# Editing a helical minibinder against a glycerol-3-phosphate responsive antiterminator

Target, from Actinomycetaceae: MIRIPENSVIPSIRRLQDVEAAIASPCPLVLLSNVHIGNLEALACRLREADKRVVVHADLLGGFRPDREGIKLLKNMYRLDGVFSQSSQVVSAAQKCGLWAVQRVFLMDSRSLERSLEILAESHPDGIEVLPGVLASRFSTLFARWHSAATLMAGGMIASADDADTLFARGYRAITASSTALWK

Starting binder, 67 residues: MNELAELFREFIELFDEASGSSSALRRALRRLERAYKRAVDGGEVPEEEFREIMKLYYKRIQKRLRQ

Co-folded model of the target and the binder:
């Protein structure tokens, strides 16, 4: 089980040049958001050497299919600690492989929100990432029931320390952010 | 799956990747807006929510591009 400190900013690494800044962050977890299968092993190794837990956006990993066999490779070959995915099937498969698995929930409108809440009521992800941050803030009370059952996080379009502080005040334990200014 | 959901995800990911300076981000938002409007016309998304959401995202893009 991955434990994330309260009010953490999880580096969402989208550029290779930002890896060292992510290593320098106080967060023990890093999220690989724009990587290709061809460089995943080297990146994971570098981050583990720096004592980071390494998770990946399974849906965004280039050259990779997030089916059952692919997810097994993430655990067994690449020795990743977890995945984020919008697919509840990927989340479930990852949990069965012993990966920490985060369900991404995209808030598009009130009707898609209702459908997302129904999915979450029937699944038991290790974490929930609600996107984008501004809507996650507005609808935070609807996710409060998962506070003790999962790591509740927000992500997407989080650009300032004020954005982050608002989300923490609304009960999100952590945020994901791609701006290196927020990783300090 | 759903076209709106895919365009929404792509817009958010592009926003987080963009350095805040590209016409690609504006094009992505326009594609998303058209998909939202189709959903409104089909009764899937309330019109007032569409207007509020689009106003919000246009403001966020303007703020980001001014950096």
């Amino acid at each position: 089980m991955i434990r994330i400190p309260e009010n953490s900013v999880i580096p969402s690494i989208r550029r290779l040049q930002d890896v060292e800044a992510a290593i320098a962050s106080p967060c023990p977890l890093v999220l690989l958001s724009n990587v290709h299968i061809g460089n995943l092993e080297a990146l994971a190794c570098r981050l583990r050497e720096a004592d980071k837990r390494v998770v990946v956006h399974a849906d965004l990993l280039g050259g990779f299919r997030p089916d059952r066999e692919g997810i097994k490779l993430l655990k067994n070959m690449y020795r990743l600690d977890g995945v984020f995915s919008q697919s509840s099937q990927v989340v479930s498969a990852a949990q069965k492989c012993g990966l920490w698995a985060v369900q991404r929930v995209f808030l598009m409108d009130s009707r898609s929100l209702e459908r997302s809440l129904e999915i979450l009521a029937e699944s038991h992800p290790d974490g929930i990432e609600v996107l984008p941050g501004v809507l996650a803030s507005r609808f935070s009370t609807l996710f409060a029931r998962w506070h003790s059952a999962a790591t509740l996080m927000a992500g997407g379009m989080i650009a300032s320390a004020d954005d982050a502080d608002t989300l923490f005040a609304r009960g999100y334990r952590a945020i994901t952010a791609s701006s290196t200014a927020l990783w300090k | 799956m759903n076209e709106l959901a895919e365009l929404f995800r792509e817009f958010i990911e592009l926003f987080d990747e963009a350095s805040g300076s590209s016409s690609a981000l504006r094009r992505a938002l326009r594609r998303l807006e058209r998909a939202y409007k189709r959903a409104v016309d089909g009764g899937e998304v309330p019109e007032e929510e569409f207007r509020e959401i689009m106003k919000l995202y246009y403001k966020r893009i303007q703020k980001r591009l001014r950096q």

The site on the antiterminator was built largely from loops. Target Phe106, Met108, Pro132, Val134 and Met157 offered hydrophobic surface, while Arg14, Arg104, Ser110 and Asp163 offered polar partners. The binder met them mainly with helices 1 and 3.

All structures and binding outcomes here were computed, and none was measured. Each candidate carried one edit to the parent, the best design up to that point.

## 1. Y57H

Y57H, in helix 3, was predicted to weaken binding. Binder Tyr57 had rested against target Pro132 and Met157, whereas histidine kept only Met157. The smaller, more polar ring probably covered this hydrophobic patch less well.

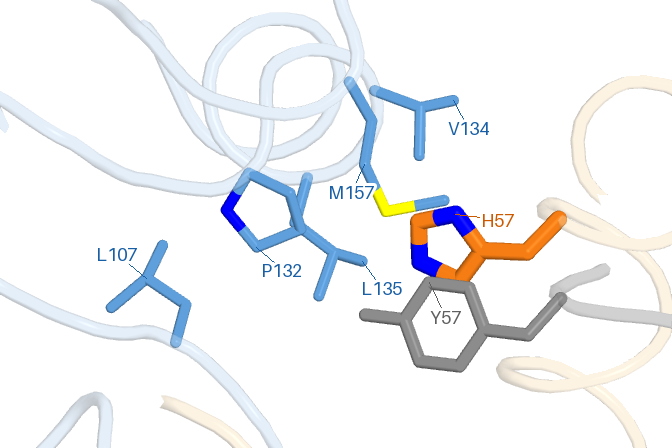
Y57H is shown with the old side chain in gray, the new one in orange, and target residues including Pro132 and Met157 in blue. Each close-up shows one of several predicted models, with close polar atoms joined by dashes; the description keeps to bonds found in a majority of the models.

## 2. F15I

With F15I, in helix 1, the candidate was predicted to bind far worse. Binder Phe15 had lain against target Met157, a favorable pairing of aromatic ring and sulfur-bearing side chain. The isoleucine variant could not be placed reliably, so its contacts were unknown, but hydrophobicity alone seemed insufficient here.

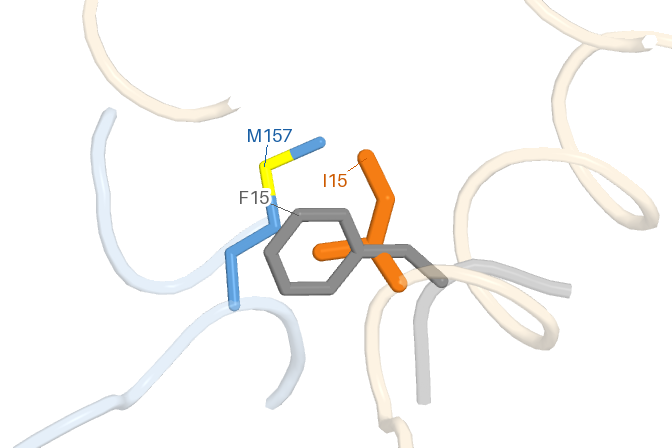
F15I is shown with target Met157.

## 3. E44R

E44R, in the loop before helix 3, left predicted binding about the same, and the parent stayed. Binder Glu44 only grazed target Arg111, and arginine grazed both Arg111 and Asp109. Charge apparently mattered little at this peripheral position, even though binder Glu13 lost its salt bridge to target Arg14.

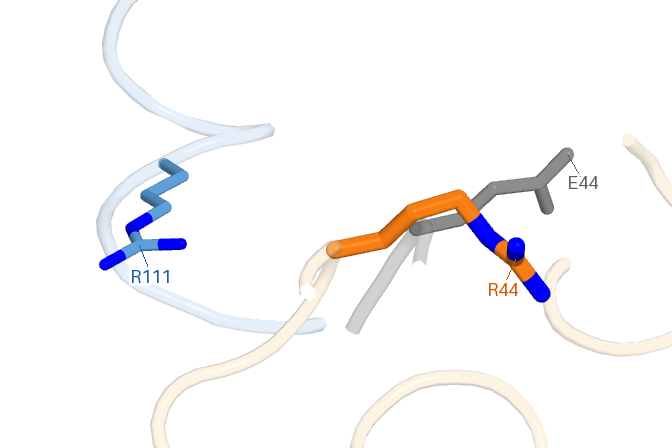
E44R is shown with target Arg111.

## 4. F15R

F15R was predicted to weaken binding greatly. The edit put a long, charged side chain where a ring had met target Met157. That was plausibly a poor match for a nonpolar partner, though no trustworthy arrangement of the complex emerged to show it.

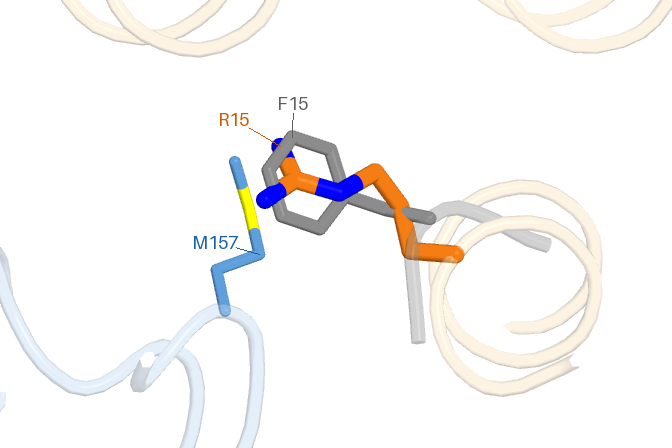
F15R is laid onto the parent's pose, with target Met157.

## 5. F15N

The F15N candidate was predicted to bind worse. Asparagine still touched target Met157, and binder Leu4 gained contact with target Met108. A small polar amide probably made a poorer partner for methionine than the broad phenyl ring.

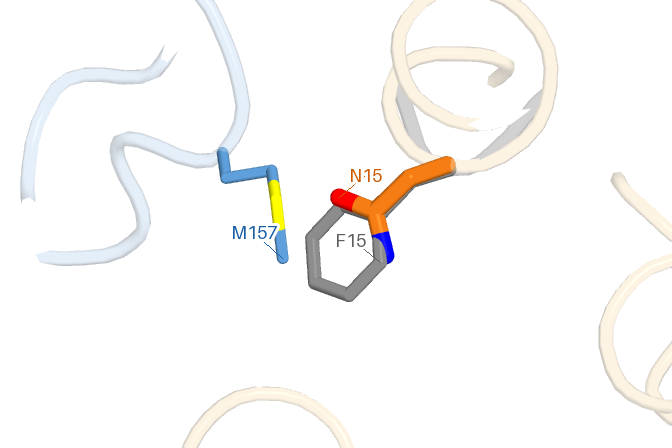
F15N appears with target Met157.

## 6. E49P

E49P, in helix 3, was predicted to weaken binding. Binder Glu49 had sat near the like charge of target Asp109, but hydrogen-bonded to both the backbone and side chain of target Ser110. Proline, lacking a polar side chain, made no lasting contact. Binder Phe11 and Tyr36 also lost their packing against the target.

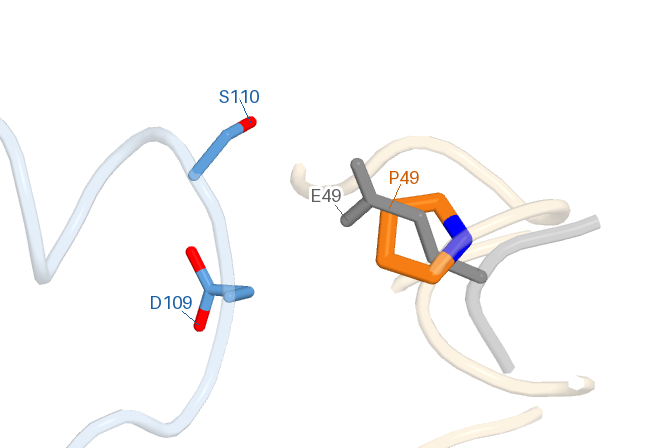
E49P is shown with target Asp109 and Ser110.

## 7. L56V

L56V, in helix 3, was predicted to strengthen binding, and this candidate became the parent. Binder Leu56 had touched target Val134, while valine touched both Val134 and Leu135. Binder Arg60 also gained contact with target Val134, although binder Ile12 lost target Phe106. The shorter side chain may have let helix 3 settle more snugly against the target helix.

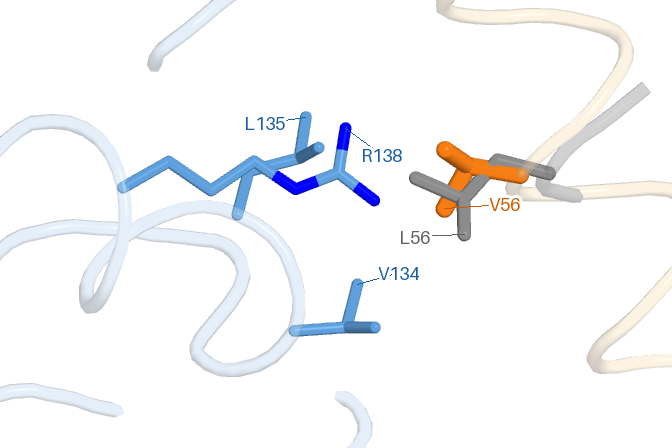
L56V appears with target Val134, Leu135 and Arg138.

## 8. V45H

With V45H, in the loop before helix 3, the design was predicted to bind worse. Binder Val45 had leaned on target Asp109. Histidine instead met target Met157, Ile158 and Ala159, hydrogen-bonding to the Met157 backbone. These contacts belonged to a different binding pose, so they were not simply additions to the existing interface.

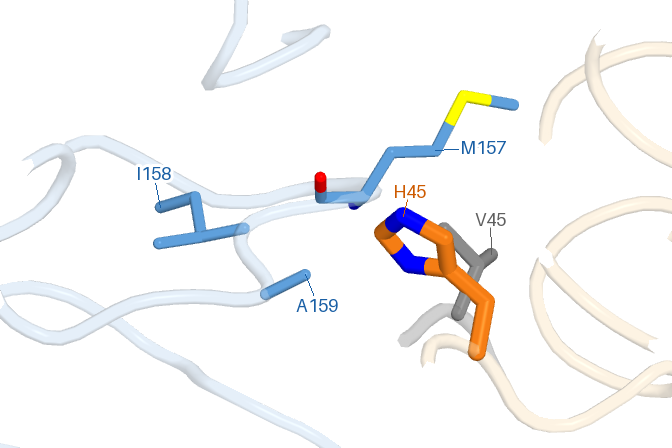
V45H is shown with target Met157, Ile158 and Ala159, the parent laid onto the new pose.

## 9. Y57N

Y57N was predicted to weaken binding sharply. In this parent, binder Tyr57 spanned target Pro132, Leu135 and Met157, whereas asparagine merely brushed Val134. Binder Arg60 also lost its packing with target Met157. Together with the histidine result, this suggested that the patch needed a large ring to fill it.

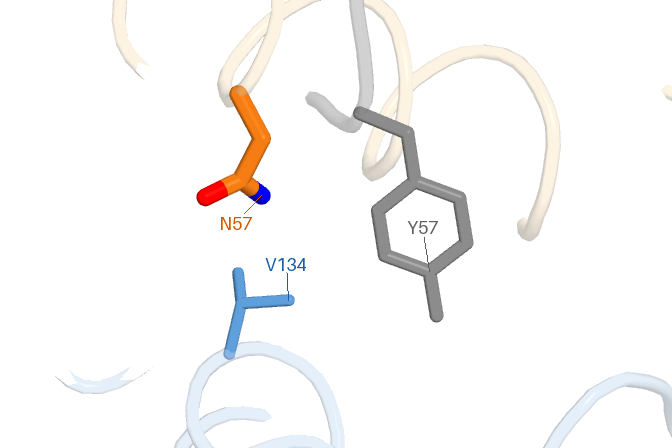
Y57N is shown with target Val134, the parent overlaid on the new pose.

## 10. F15L

The F15L candidate was predicted to bind about as well as the parent and was not kept. The binder took a different pose, in which its Leu15 had left target Met157 and only skimmed Asp109. The similar outcome therefore did not show that leucine could do the ring's job.

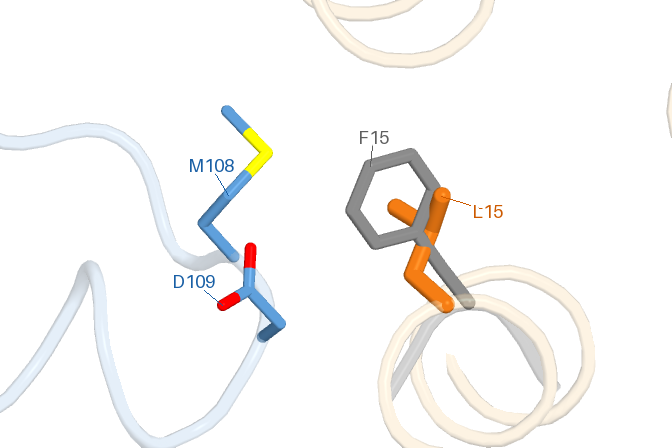
F15L appears with target Met108 and Asp109, the parent laid onto the new pose.

## 11. D16A

D16A, in helix 1, was predicted to weaken binding greatly. Binder Asp16 had touched target Arg14 and Gly156, hydrogen-bonded to the target's Met157 backbone, and used its own backbone to bond with target Ser178. Alanine kept none of this, and in the altered pose it scarcely reached target Met108. The aspartate probably helped hold helix 1 in position.

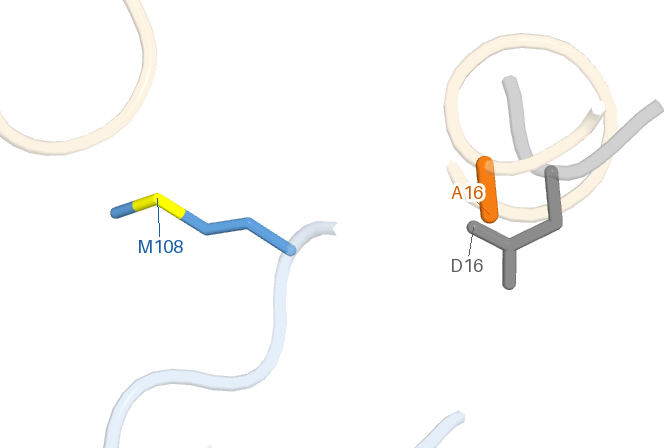
D16A is shown with target Met108, the parent superimposed on the new pose.

## 12. D16N

With D16N, the candidate was predicted to bind far worse. Asparagine kept the contact with target Arg14 and the bond to the Met157 backbone, but lost Gly156 and Ser178. Binder Ile12 also lost target Leu131. Since asparagine nearly matches aspartate in shape, the negative charge near target Arg14 or the precise hydrogen bonding probably mattered.

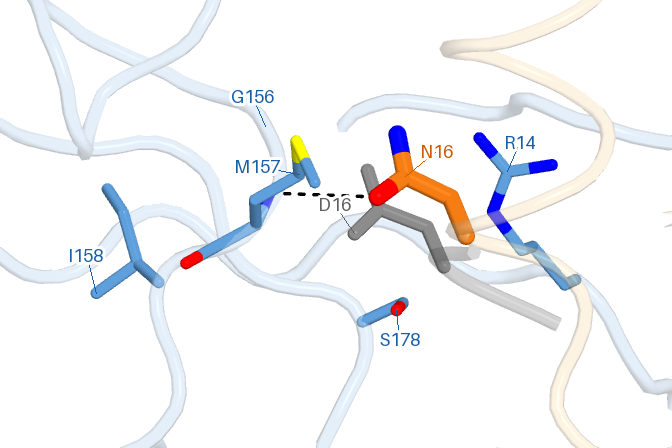
D16N appears with target Arg14, Gly156, Met157, Ile158 and Ser178.

## 13. F11M

F11M, in helix 1, made little difference to predicted binding and was not carried forward. Binder Phe11 had touched target Met157, while methionine found no consistent partner. The pose also changed, and the contacts did not explain the even outcome.

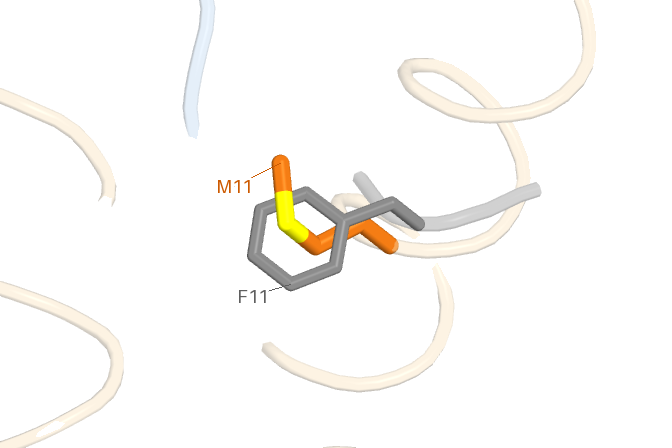
F11M is shown with the parent laid onto the new pose and no target residue near enough to draw.

## 14. Y36W

The candidate carrying Y36W, in helix 2, was predicted to bind worse. Both rings lay against target Met108, but only tyrosine hydrogen-bonded to its backbone. Elsewhere some contacts formed and others disappeared, including that between binder Val56 and target Leu135. Extra bulk apparently did not repay the missing hydroxyl.

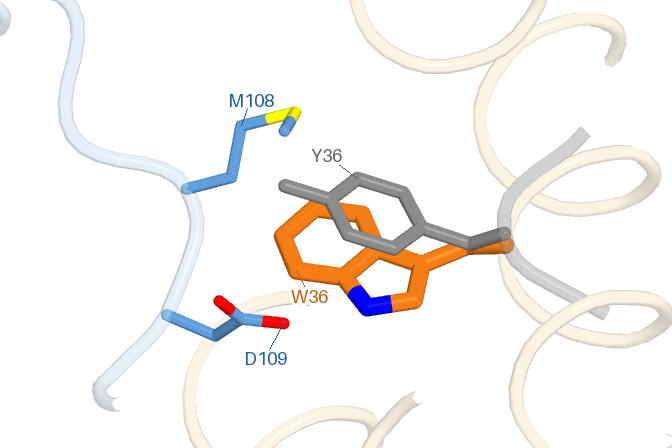
Y36W is shown with target Met108 and Asp109.

## 15. E49P

E49P, now made in the parent carrying L56V, was predicted to weaken binding severely. No dependable pose was obtained. As before, the edit removed the carboxylate that bonded to target Ser110, and proline's rigid backbone may also have disturbed helix 3.

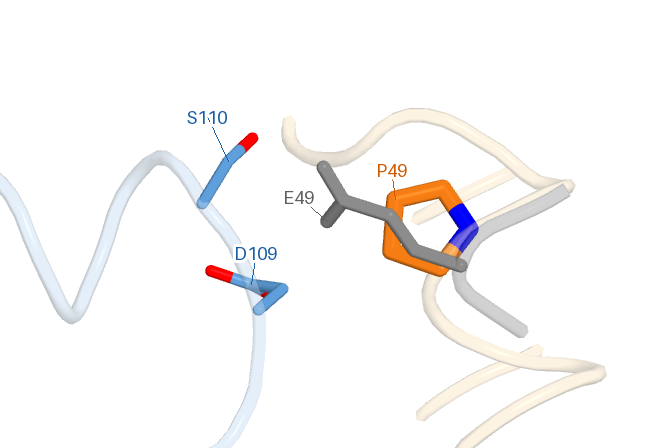
E49P appears with target Asp109 and Ser110.

## 16. E49D

With E49D, the candidate was predicted to bind better, and it became the parent. Aspartate preserved the hydrogen bonds to target Ser110 and added packing against target Asp109, despite their like charges. Binder Leu4, Arg9 and Ile12 gained packing with target Met108, Gln86 and Phe106, respectively. Holding the same carboxylate on a shorter side chain may have drawn the surfaces closer.

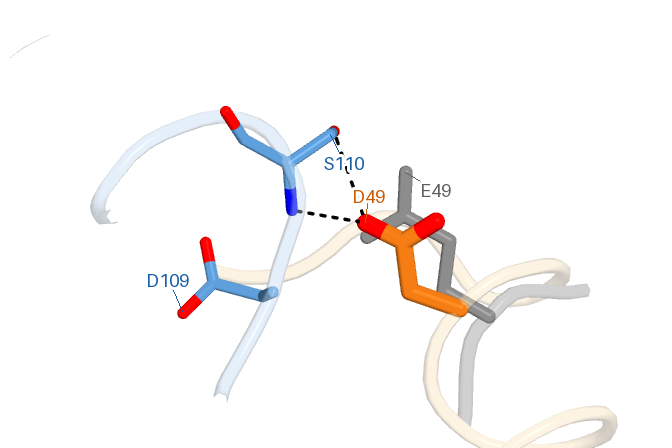
E49D is shown with target Asp109 and Ser110.

## 17. P46L

P46L, in the loop before helix 3, was predicted to weaken binding greatly. Proline and leucine both made only glancing contact with target Ser110 and Arg111, so local contacts did not explain the drop. Farther away, binder Leu4, Arg9 and Ile12 lost packing with target Met108, Gln86 and Met157, respectively. Proline may have shaped the loop so that the helices sat well.

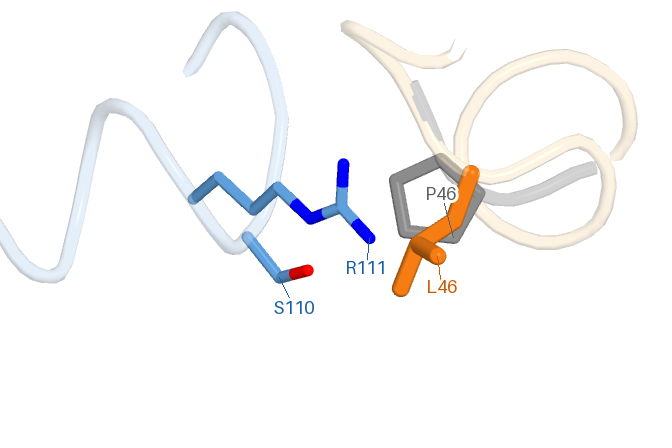
P46L appears with target Ser110 and Arg111.

## 18. R60A

The R60A candidate was predicted to bind worse. From helix 3, binder Arg60 had touched target Val134 and Met157, hydrogen-bonded to the Met157 backbone and formed a salt bridge with target Asp163. Alanine hardly reached the surface. Binder Lys63 took up a bridge to Asp163 and binder Tyr57 gained packing, but these apparently did not compensate.

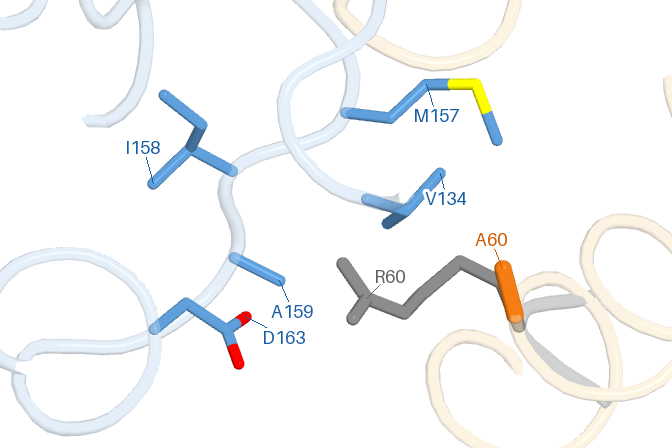
R60A is shown with target residues including Val134, Met157 and Asp163.

## The resulting design and what the target favored

The best design carried L56V and E49D. It was predicted to bind far better than the starting binder, with a confidently modelled interface.

Final sequence: MNELAELFREFIELFDEASGSSSALRRALRRLERAYKRAVDGGEVPEEDFREIMKVYYKRIQKRLRQ

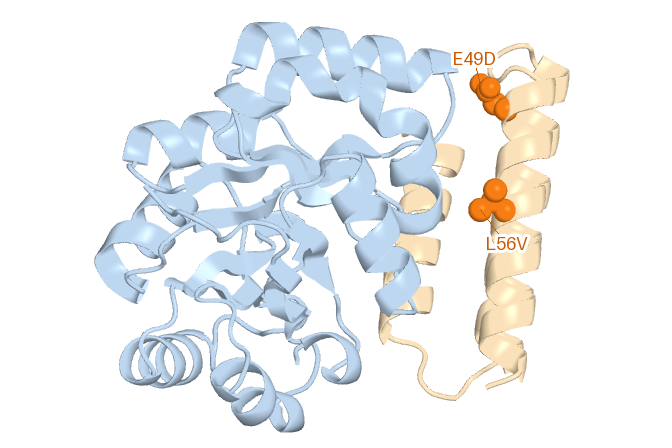
The final complex is shown with the target in pale blue, the binder in pale orange, and the side chains changed by L56V and E49D as orange spheres.

The predictions favored a hydrophobic face on helices 1 and 3. Binder Phe8 and Ile12 covered target Phe106 and Pro132, although neither was tested by an edit. Aromatic rings at binder positions 15 and 57 suited target Met157, and compact Val56 suited target Val134 and Leu135.

Around that face, the predictions favored precisely placed polar groups on the binder: Asp16 by target Arg14 and the Met157 backbone, the Tyr36 hydroxyl at the target's Met108 backbone, short acidic Asp49 at target Ser110, and Arg60 reaching target Asp163. They argued against removing these groups, shrinking binder Tyr57 to a smaller polar residue, or putting isoleucine or polar side chains at position 15. In the binder's loop, position 44 tolerated a charge reversal, but histidine at 45 and leucine in place of Pro46 were both predicted to weaken binding.